Engineer: The target is a putative gamma-glutamylcyclotransferase: MENKNKLFIYGTLIDPEIQELVWGRKIKGTADILKGYKKSKIKIDGAIYPLIVLSKNGKVEGLVIKVTDDELKKIDKYETDSYKRIEVDLESRKSAWVYVKNY

The starting nanobody, numbered sequentially along its chain, is: QVQLVESGGGLVQAGGSLRLACIASGRLSNVLVVAWFRQAPGKEREFVAAIGWNVDKTYYGESVKGRFTISRDNAKNTVYLQMNRLKPEDTAVYFCAAFRNLLGPITSPSGYQFWGQGTQVTVSS

This is the structural model for those sequences.
Amino acid sequence: MENKNKLFIYGTLIDPEIQELVWGRKIKGTADILKGYKKSKIKIDGAIYPLIVLSKNGKVEGLVIKVTDDELKKIDKYETDSYKRIEVDLESRKSAWVYVKNY
Amino acid sequence: QVQLVESGGGLVQAGGSLRLACIASGRLSNVLVVAWFRQAPGKEREFVAAIGWNVDKTYYGESVKGRFTISRDNAKNTVYLQMNRLKPEDTAVYFCAAFRNLLGPITSPSGYQFWGQGTQVTVSS
């Protein structure tokens, strides 16, 4: 029985092909909302990627997926030091990890 | 900034084998996939093979499936293309390419952000 971590995804990891390339399998997620943030953009090596920033009245729509500890390590590598993960409470009252900009 | 340098090209007789190498350097934490493409004179760039940088997921073009093998050695930051049972129609410049994020099908050149200069493979009959 695997210990499953909840991760709220809102960007490139929503794409199942990206999921397969990052951790080796496709995961169906459950729709959810993160309040207190809004979508923004970051430029990395000439390309633009999504991120979320604090916004008092903002909300971000995304998916909650369940991943193993080993899968989280692979996702940390994919996000690099440009992002960090924090724990948040979602609109559904689930607790989940989410990646935010690493200032 | 990711830099890719290909090596291992050359002249080989039909039925023979070559092993290409793509050495990656720079900010490698931003690489998700490394792929090989090839371009023969007067033709569009053709997808050959791809491998995940972080997982052992491989992809092959139909024309090379069963003859070519892509592999990775992360200790050397190198991706290899083993080409067996070479045919004259495999003659092309072979390019190594990489991306951090998939902006289209893995087989499309437009989704790749970083490219090497290419290495010539010539297969004589």
């Amino acid at each position: 029985m695997e210990n499953k971590n909840k991760l709220f995804i809102y960007g490139t990891l929503i794409d199942p092909e990206i999921q397969e390339l990052v951790w080796g399998r496709k995961i169906k997620g459950t729709a959810d909302i993160l309040k207190g943030y809004k979508k923004s953009k970051i430029k990395i090596d000439g390309a633009i990627y999504p991120l979320i920033v604090l916004s008092k009245n903002g909300k971000v729509e995304g998916l909650v997926i369940k991943v193993t500890d080993d899968e989280l390590k692979k996702i940390d590598k994919y996000e690099t030091d440009s992002y960090k993960r924090i724990e948040v409470d979602l609109e559904s009252r689930k607790s989940a990890w989410v990646y935010v900009k690493n200032y | 900034q990711v830099q890719l340098v290909e090596s291992g090209g050359g002249l080989v007789q039909a039925g023979g084998s070559l092993r290409l190498a793509c050495i990656a350097s720079g900010r490698l934490s931003n690489v998700l996939v490394v792929a090989w493409f090839r371009q023969a004179p007067g033709k569009e760039r053709e997808f050959v093979a791809a491998i995940g940088w972080n997982v052992d997921k491989t992809y092959y073009g139909e024309s090379v499936k069963g003859r070519f093998t892509i592999s990775r050695d992360n200790a050397k930051n190198t991706v290899y293309l083993q080409m067996n049972r070479l045919k004259p129609e495999d003659t092309a410049v072979y390019f190594c390419a990489a991306f951090r994020n998939l902006l289209g099908p893995i087989t499309s050149p437009s989704g790749y952000q970083f490219w090497g200069q290419g290495t010539q493979v010539t297969v004589s009959s």

Analyst: All structures and binding effects here are computed predictions, not laboratory measurements.

Engineer: What does F99A/N101R in the binder's CDR3 do?

Analyst: Predicted binding is far stronger, and this mutant becomes the current lead. The start has no reliable docked position. Now R101 lies against target I44, Y49, Y78 and Y83, hydrogen-bonds through its backbone to Y49, and forms a salt bridge with E79. Arginine plausibly suits aromatic rings beside an acid. A99 makes no lasting contact, though removing its ring may also matter.

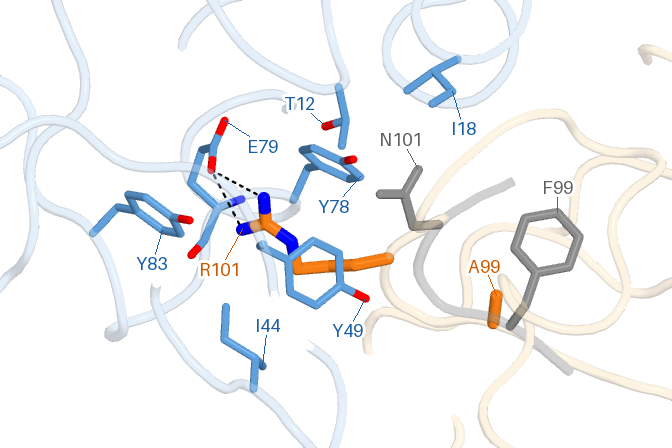
N101R and F99A near target I44, Y49, Y78, E79 and Y83, with old side chains gray, new ones orange and target residues blue. The close-ups each come from a single predicted structure, whose polar contacts are dashed; the text follows the consensus of the predictions, so the two can differ.

Engineer: And Y59N in CDR2 with L102A in CDR3?

Analyst: The mutant scores below the current lead. Binder Y59 rests on target E17 and L21 and hydrogen-bonds to E20, whereas the shorter asparagine only grazes E17. A102 still meets target I18, as leucine does. Binder K57 gains a salt bridge with target E20, but binder Q113 loses its hydrogen bond to target Y49. Smaller side chains may cover this surface less well.

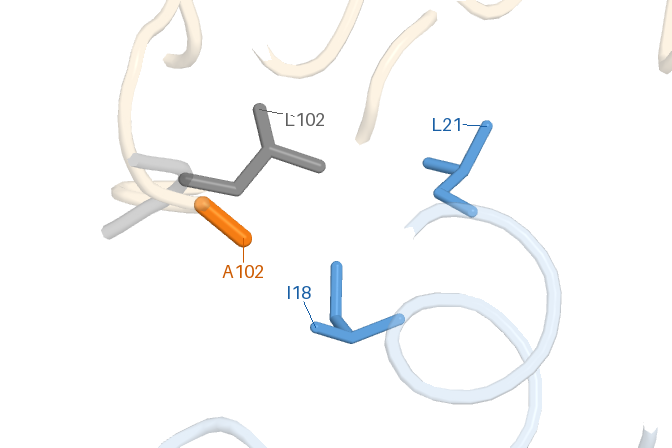
L102A beside target I18 and L21.

Engineer: How about N30G in CDR1 with G52A in CDR2?

Analyst: Predicted affinity is lower, so the lead stands. G30 gives up most of asparagine's contact with target K77, while A52 reaches target L21, which glycine only brushes. Binder V55 gains target W23, but binder V33 leaves L21 and Y59 loses E17 and E20. Those losses may outweigh the gains.

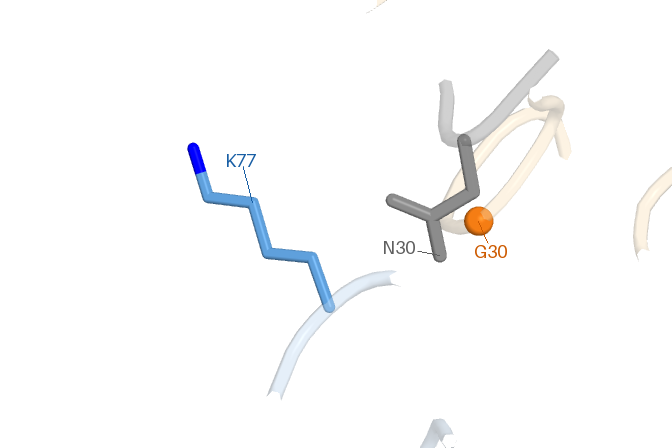
N30G beside target K77.

Engineer: What about G52R with P105N in CDR3?

Analyst: The calculation strongly disfavors the pair, and no dependable pose remains. In the lead, binder G52 skims target L21 and P105 skims target D15. A long, charged arginine may not fit beside that leucine, and losing proline may loosen the loop.

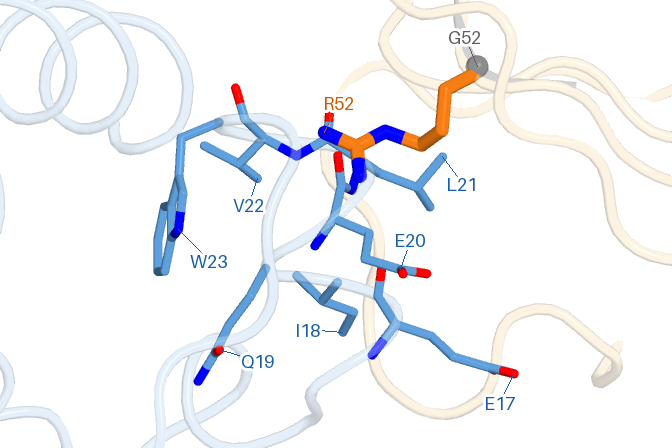
G52R laid onto the earlier design's pose, beside target E17 through W23.

Engineer: Suppose we take L32I in CDR1 with Y59L/L102D?

Analyst: Predicted binding is far weaker, with no convincing placement. The lead's L32 sits against target L21, V22 and Y78, and its L102 against I18. Isoleucine branches closer to the backbone, aspartate brings charge to a greasy spot, and L59 cannot make tyrosine's hydrogen bond to target E20. Any of these could contribute.

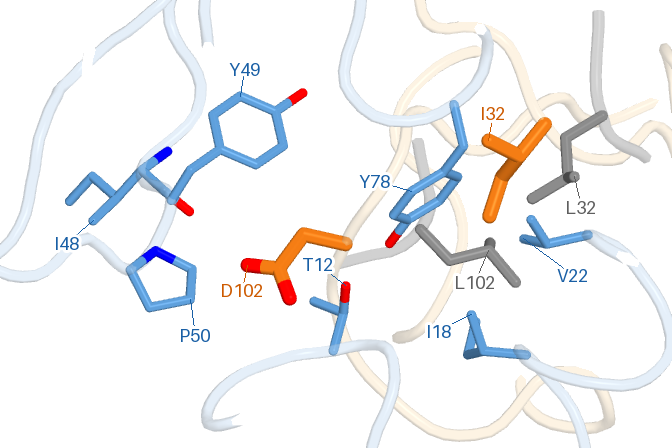
L102D and L32I with target residues including I18, V22, Y49 and Y78.

Engineer: Where does N54L in CDR2 with L103R/Q113A in CDR3 land?

Analyst: The modelled interface improves, making this the current lead. Binder N54 has no consistent partner, but leucine settles against target V22 and K77, likely suiting valine and lysine's hydrocarbon stem. Binder V55 also gains target W23 and G24, and N30 gains T80. R103 keeps leucine's contact with target A47 but not Y49. A113 drops the hydrogen bond to Y49 and just brushes target D45, while binder Y59 loses E17 and E20. The added packing may more than compensate.

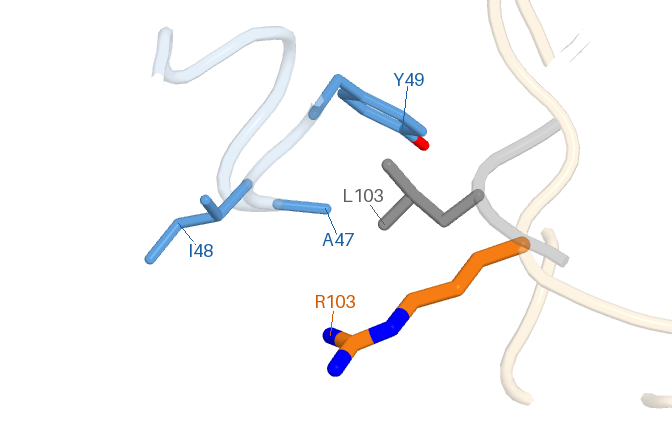
L103R beside target A47, I48 and Y49.

Engineer: What happens with L32N/L102I plus G104D in CDR3?

Analyst: It scores far below the lead and cannot be placed with confidence. N32 puts a polar amide where leucine meets target L21, V22 and Y78, and I102 changes the shape facing I18. Binder G104 lies close to target E17, so aspartate there might be repelled.

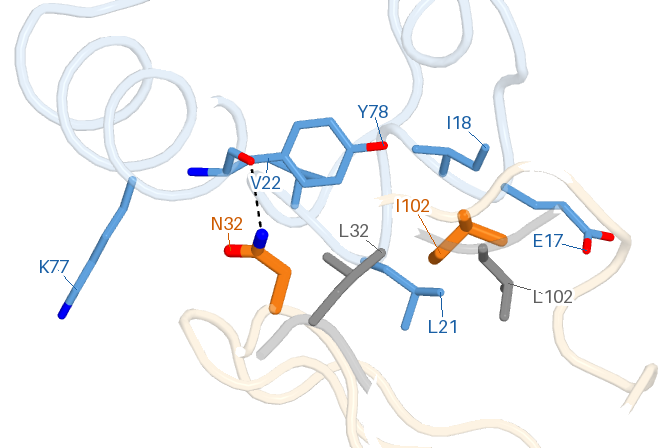
L32N and L102I with target residues including I18, L21, V22 and Y78.

Engineer: And G52A paired with S108D in CDR3?

Analyst: Predicted affinity is higher, and both mutations join the lead. Alanine's methyl group turns a glancing touch on target L21 into packing, although binder V33 loses L21 and I106 loses target E17. Neither serine nor aspartate at 108 holds a contact. G52A also appears in an earlier disfavored pair, so its value may depend on the surrounding residues.

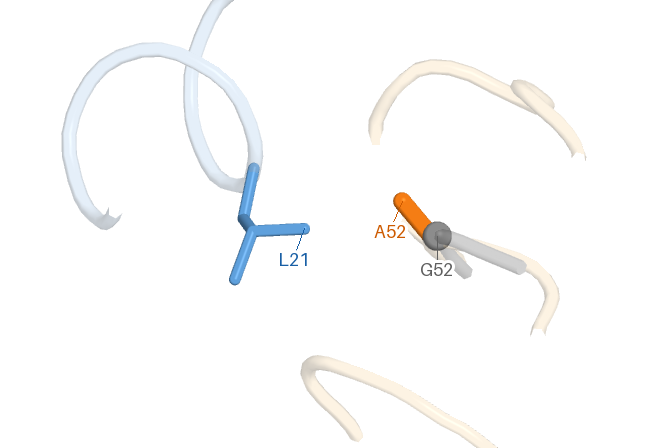
G52A beside target L21.

Engineer: Does N30G with I106T in CDR3 change anything?

Analyst: Predicted binding is essentially unchanged, so the lead stays. Binder N30 now only skims target K77, and glycine skims K77 and T80. T106 meets target L21 as isoleucine does, while binder R101 loses target Y83. Both replaced side chains look dispensable here, unless their effects cancel.

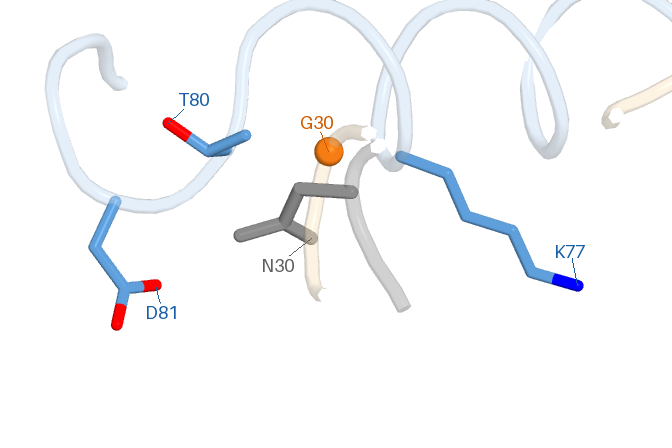
N30G near target K77, T80 and D81.

Engineer: What about N30G/V31L, both in CDR1?

Analyst: The calculation favors this mutant, which becomes the current lead. The contacts don't explain why: G30 lightly touches target K77, Y78 and T80, neither valine nor leucine at 31 has a steady partner, and binder R101 again loses target Y83. A change in loop shape is one possibility.

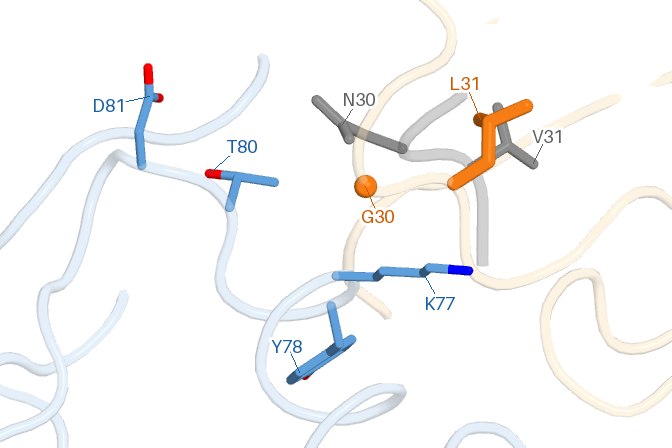
N30G and V31L near target K77, Y78, T80 and D81.

Engineer: How does L54S/V55T/Y59N in CDR2 fare?

Analyst: The modelled interface deteriorates, and the lead is kept. Binder L54 covers target V22, K77 and Y78, whereas serine hydrogen-bonds to the backbone of L21 and V22. T55 keeps target W23 but loses valine's contacts with G24 and K74, and N59 gives up tyrosine's hold on L21. The new hydrogen bonds apparently fail to repay the lost nonpolar packing.

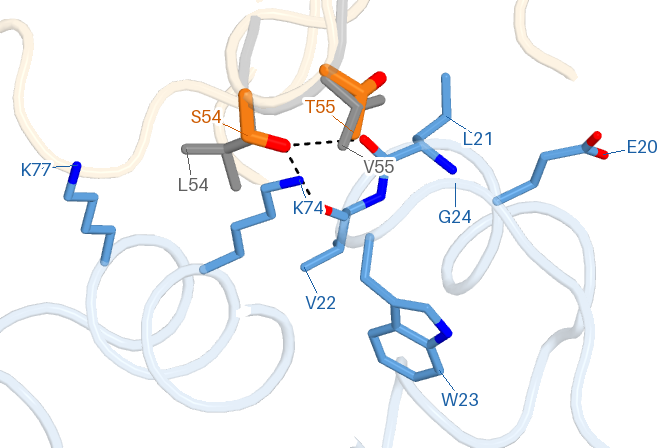
V55T and L54S near target E20 through G24, K74 and K77.

Engineer: And V55L/L102V/A113H?

Analyst: Predicted affinity is far lower. L55 keeps target W23 and K74 but trades G24 for L21 and V22. V102 only grazes target I18, where leucine also grazes L21 and Y49, and H113 loses alanine's faint touch on D45. Binder A52 leaves L21, while K57 and R103 lose hydrogen bonds to the backbone of target G24 and I48, respectively. The bulkier residue at 55 may displace its neighbors.

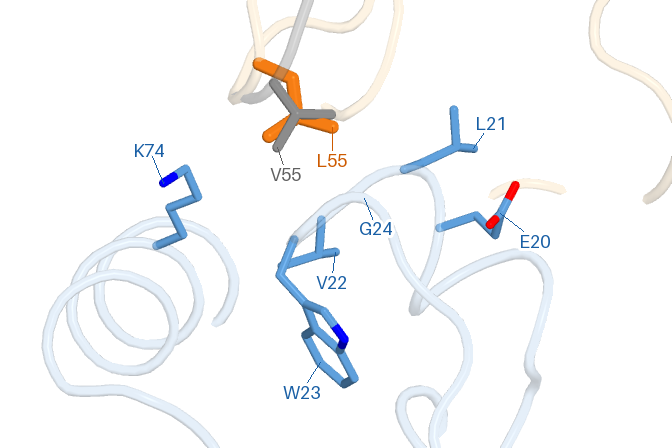
V55L near target E20 through G24 and K74.

Engineer: What comes of L32G with R100S/L102A in CDR3?

Analyst: This mutant is heavily disfavored in the calculation and has no trustworthy pose. Glycine removes the side chain facing target L21, V22 and Y78, serine cannot replace binder R100's salt bridge with target D45, and alanine shortens a lightly engaged leucine. Losing nonpolar and charged anchors together probably leaves too little to hold it.

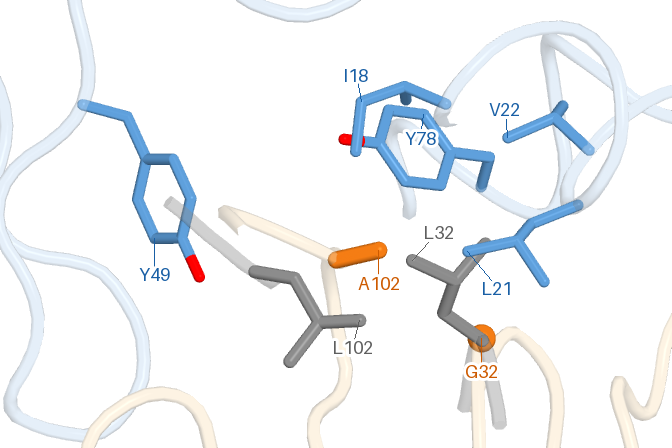
L102A and L32G with target I18, L21, V22, Y49 and Y78.

Engineer: How about L32V with F114L in CDR3?

Analyst: Predicted binding is much weaker. V32 keeps target L21 and Y78 but no longer reaches V22. Binder F114 lies against target D45, a contact leucine doesn't sustain, and binder R101 loses its hydrogen bond to the backbone of target Y78. Staying hydrophobic seems insufficient when both side chains shrink.

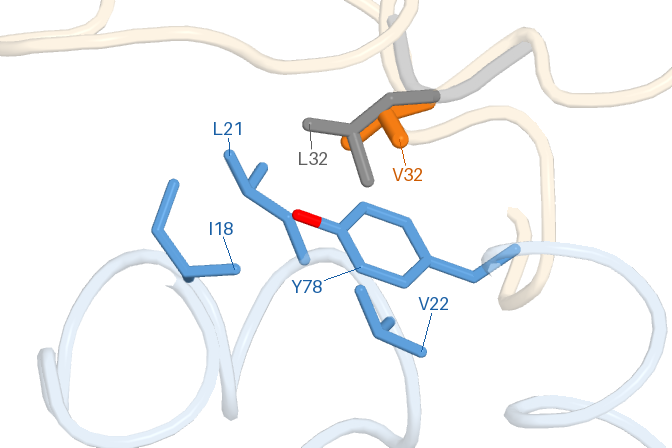
L32V near target I18, L21, V22 and Y78.

Engineer: What about A52V/K57R in CDR2 with L102G?

Analyst: It scores well below the lead, by a large margin. V52 still meets target L21. R57 preserves lysine's salt bridge with target E20 and hydrogen bond to the G24 backbone, and also leans on G24. Like leucine, G102 makes only light contacts. Elsewhere, binder V55 loses target K74, Y59 loses L21, and R103 loses its bond to I48. Crowding in CDR2 or a floppier CDR3 could be responsible.

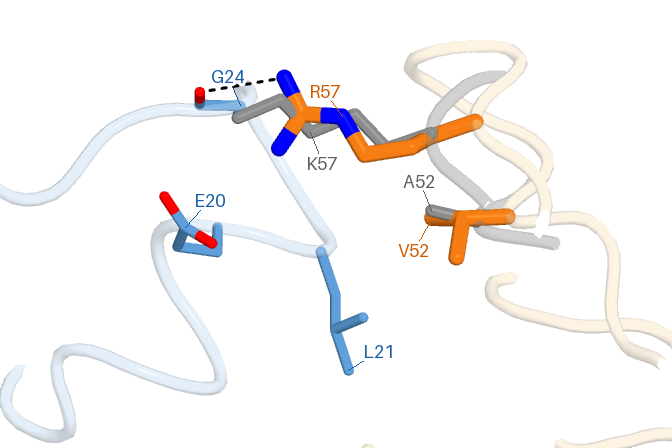
K57R and A52V near target E20, L21 and G24.

Engineer: And L32F/F114I?

Analyst: The modelled interface deteriorates sharply. F32 meets target L21, V22 and Y78 just as leucine does, but I114 loses target D45. Binder R101 regains target Y83 and its backbone bond to Y49, and L102 presses on I18, yet R101 and R103 lose their bonds to the backbone of target Y78 and I48. The larger ring at 32 or the missing ring at 114 may shift CDR3.

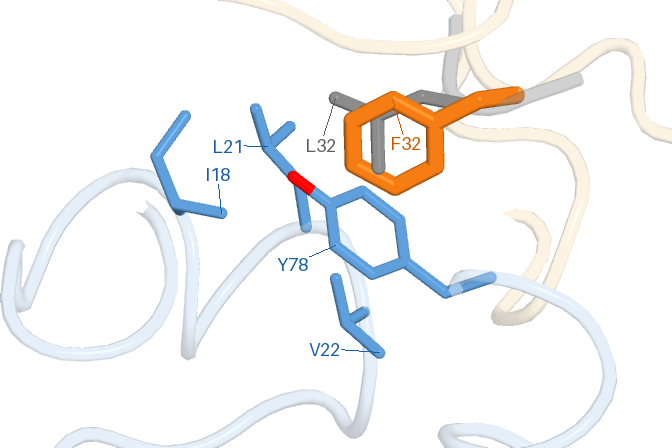
L32F near target I18, L21, V22 and Y78.

Engineer: Which design is best overall?

Analyst: The one carrying N30G/V31L/G52A/N54L/F99A/N101R/L103R/S108D/Q113A, with a confidently modelled interface and far stronger predicted binding than the start: QVQLVESGGGLVQAGGSLRLACIASGRLSGLLVVAWFRQAPGKEREFVAAIAWLVDKTYYGESVKGRFTISRDNAKNTVYLQMNRLKPEDTAVYFCAAARRLRGPITDPSGYAFWGQGTQVTVSS

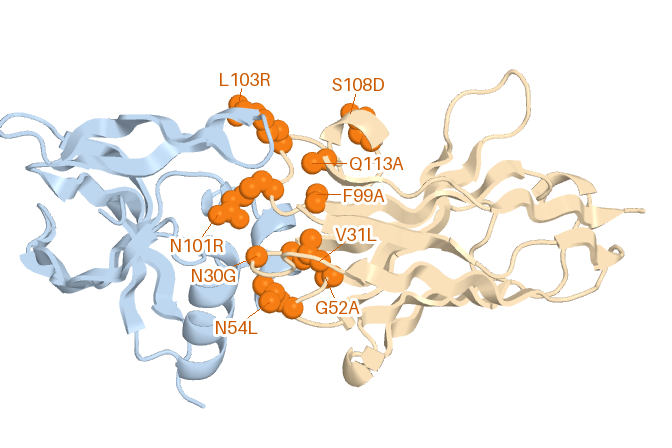
The final complex, with the target pale blue, the binder pale orange and side chains that differ from the start as orange spheres.

Engineer: So what does this target want from a binder?

Analyst: The predictions favor well-fitted nonpolar side chains over target L21, V22, W23 and Y78: binder leucines at 32 and 54, a small alanine at 52, valine at 55 and tyrosine at 59. They also favor positive charges facing the target's acids, with K57 at E20, R100 at D45 and R101 at E79. Binder R101 additionally lies along target I44, Y49 and Y78, R103 bonds to the I48 backbone and rests on Y49, and F114's ring meets D45.

The calculation disfavors mutants with polar residues at binder 54 and 55, anything tried larger than alanine at 52, or any tested replacement of L32, L102 or F114, even a conservative one. Those mutations always come with others, so the caution applies to the combinations more firmly than to any single position.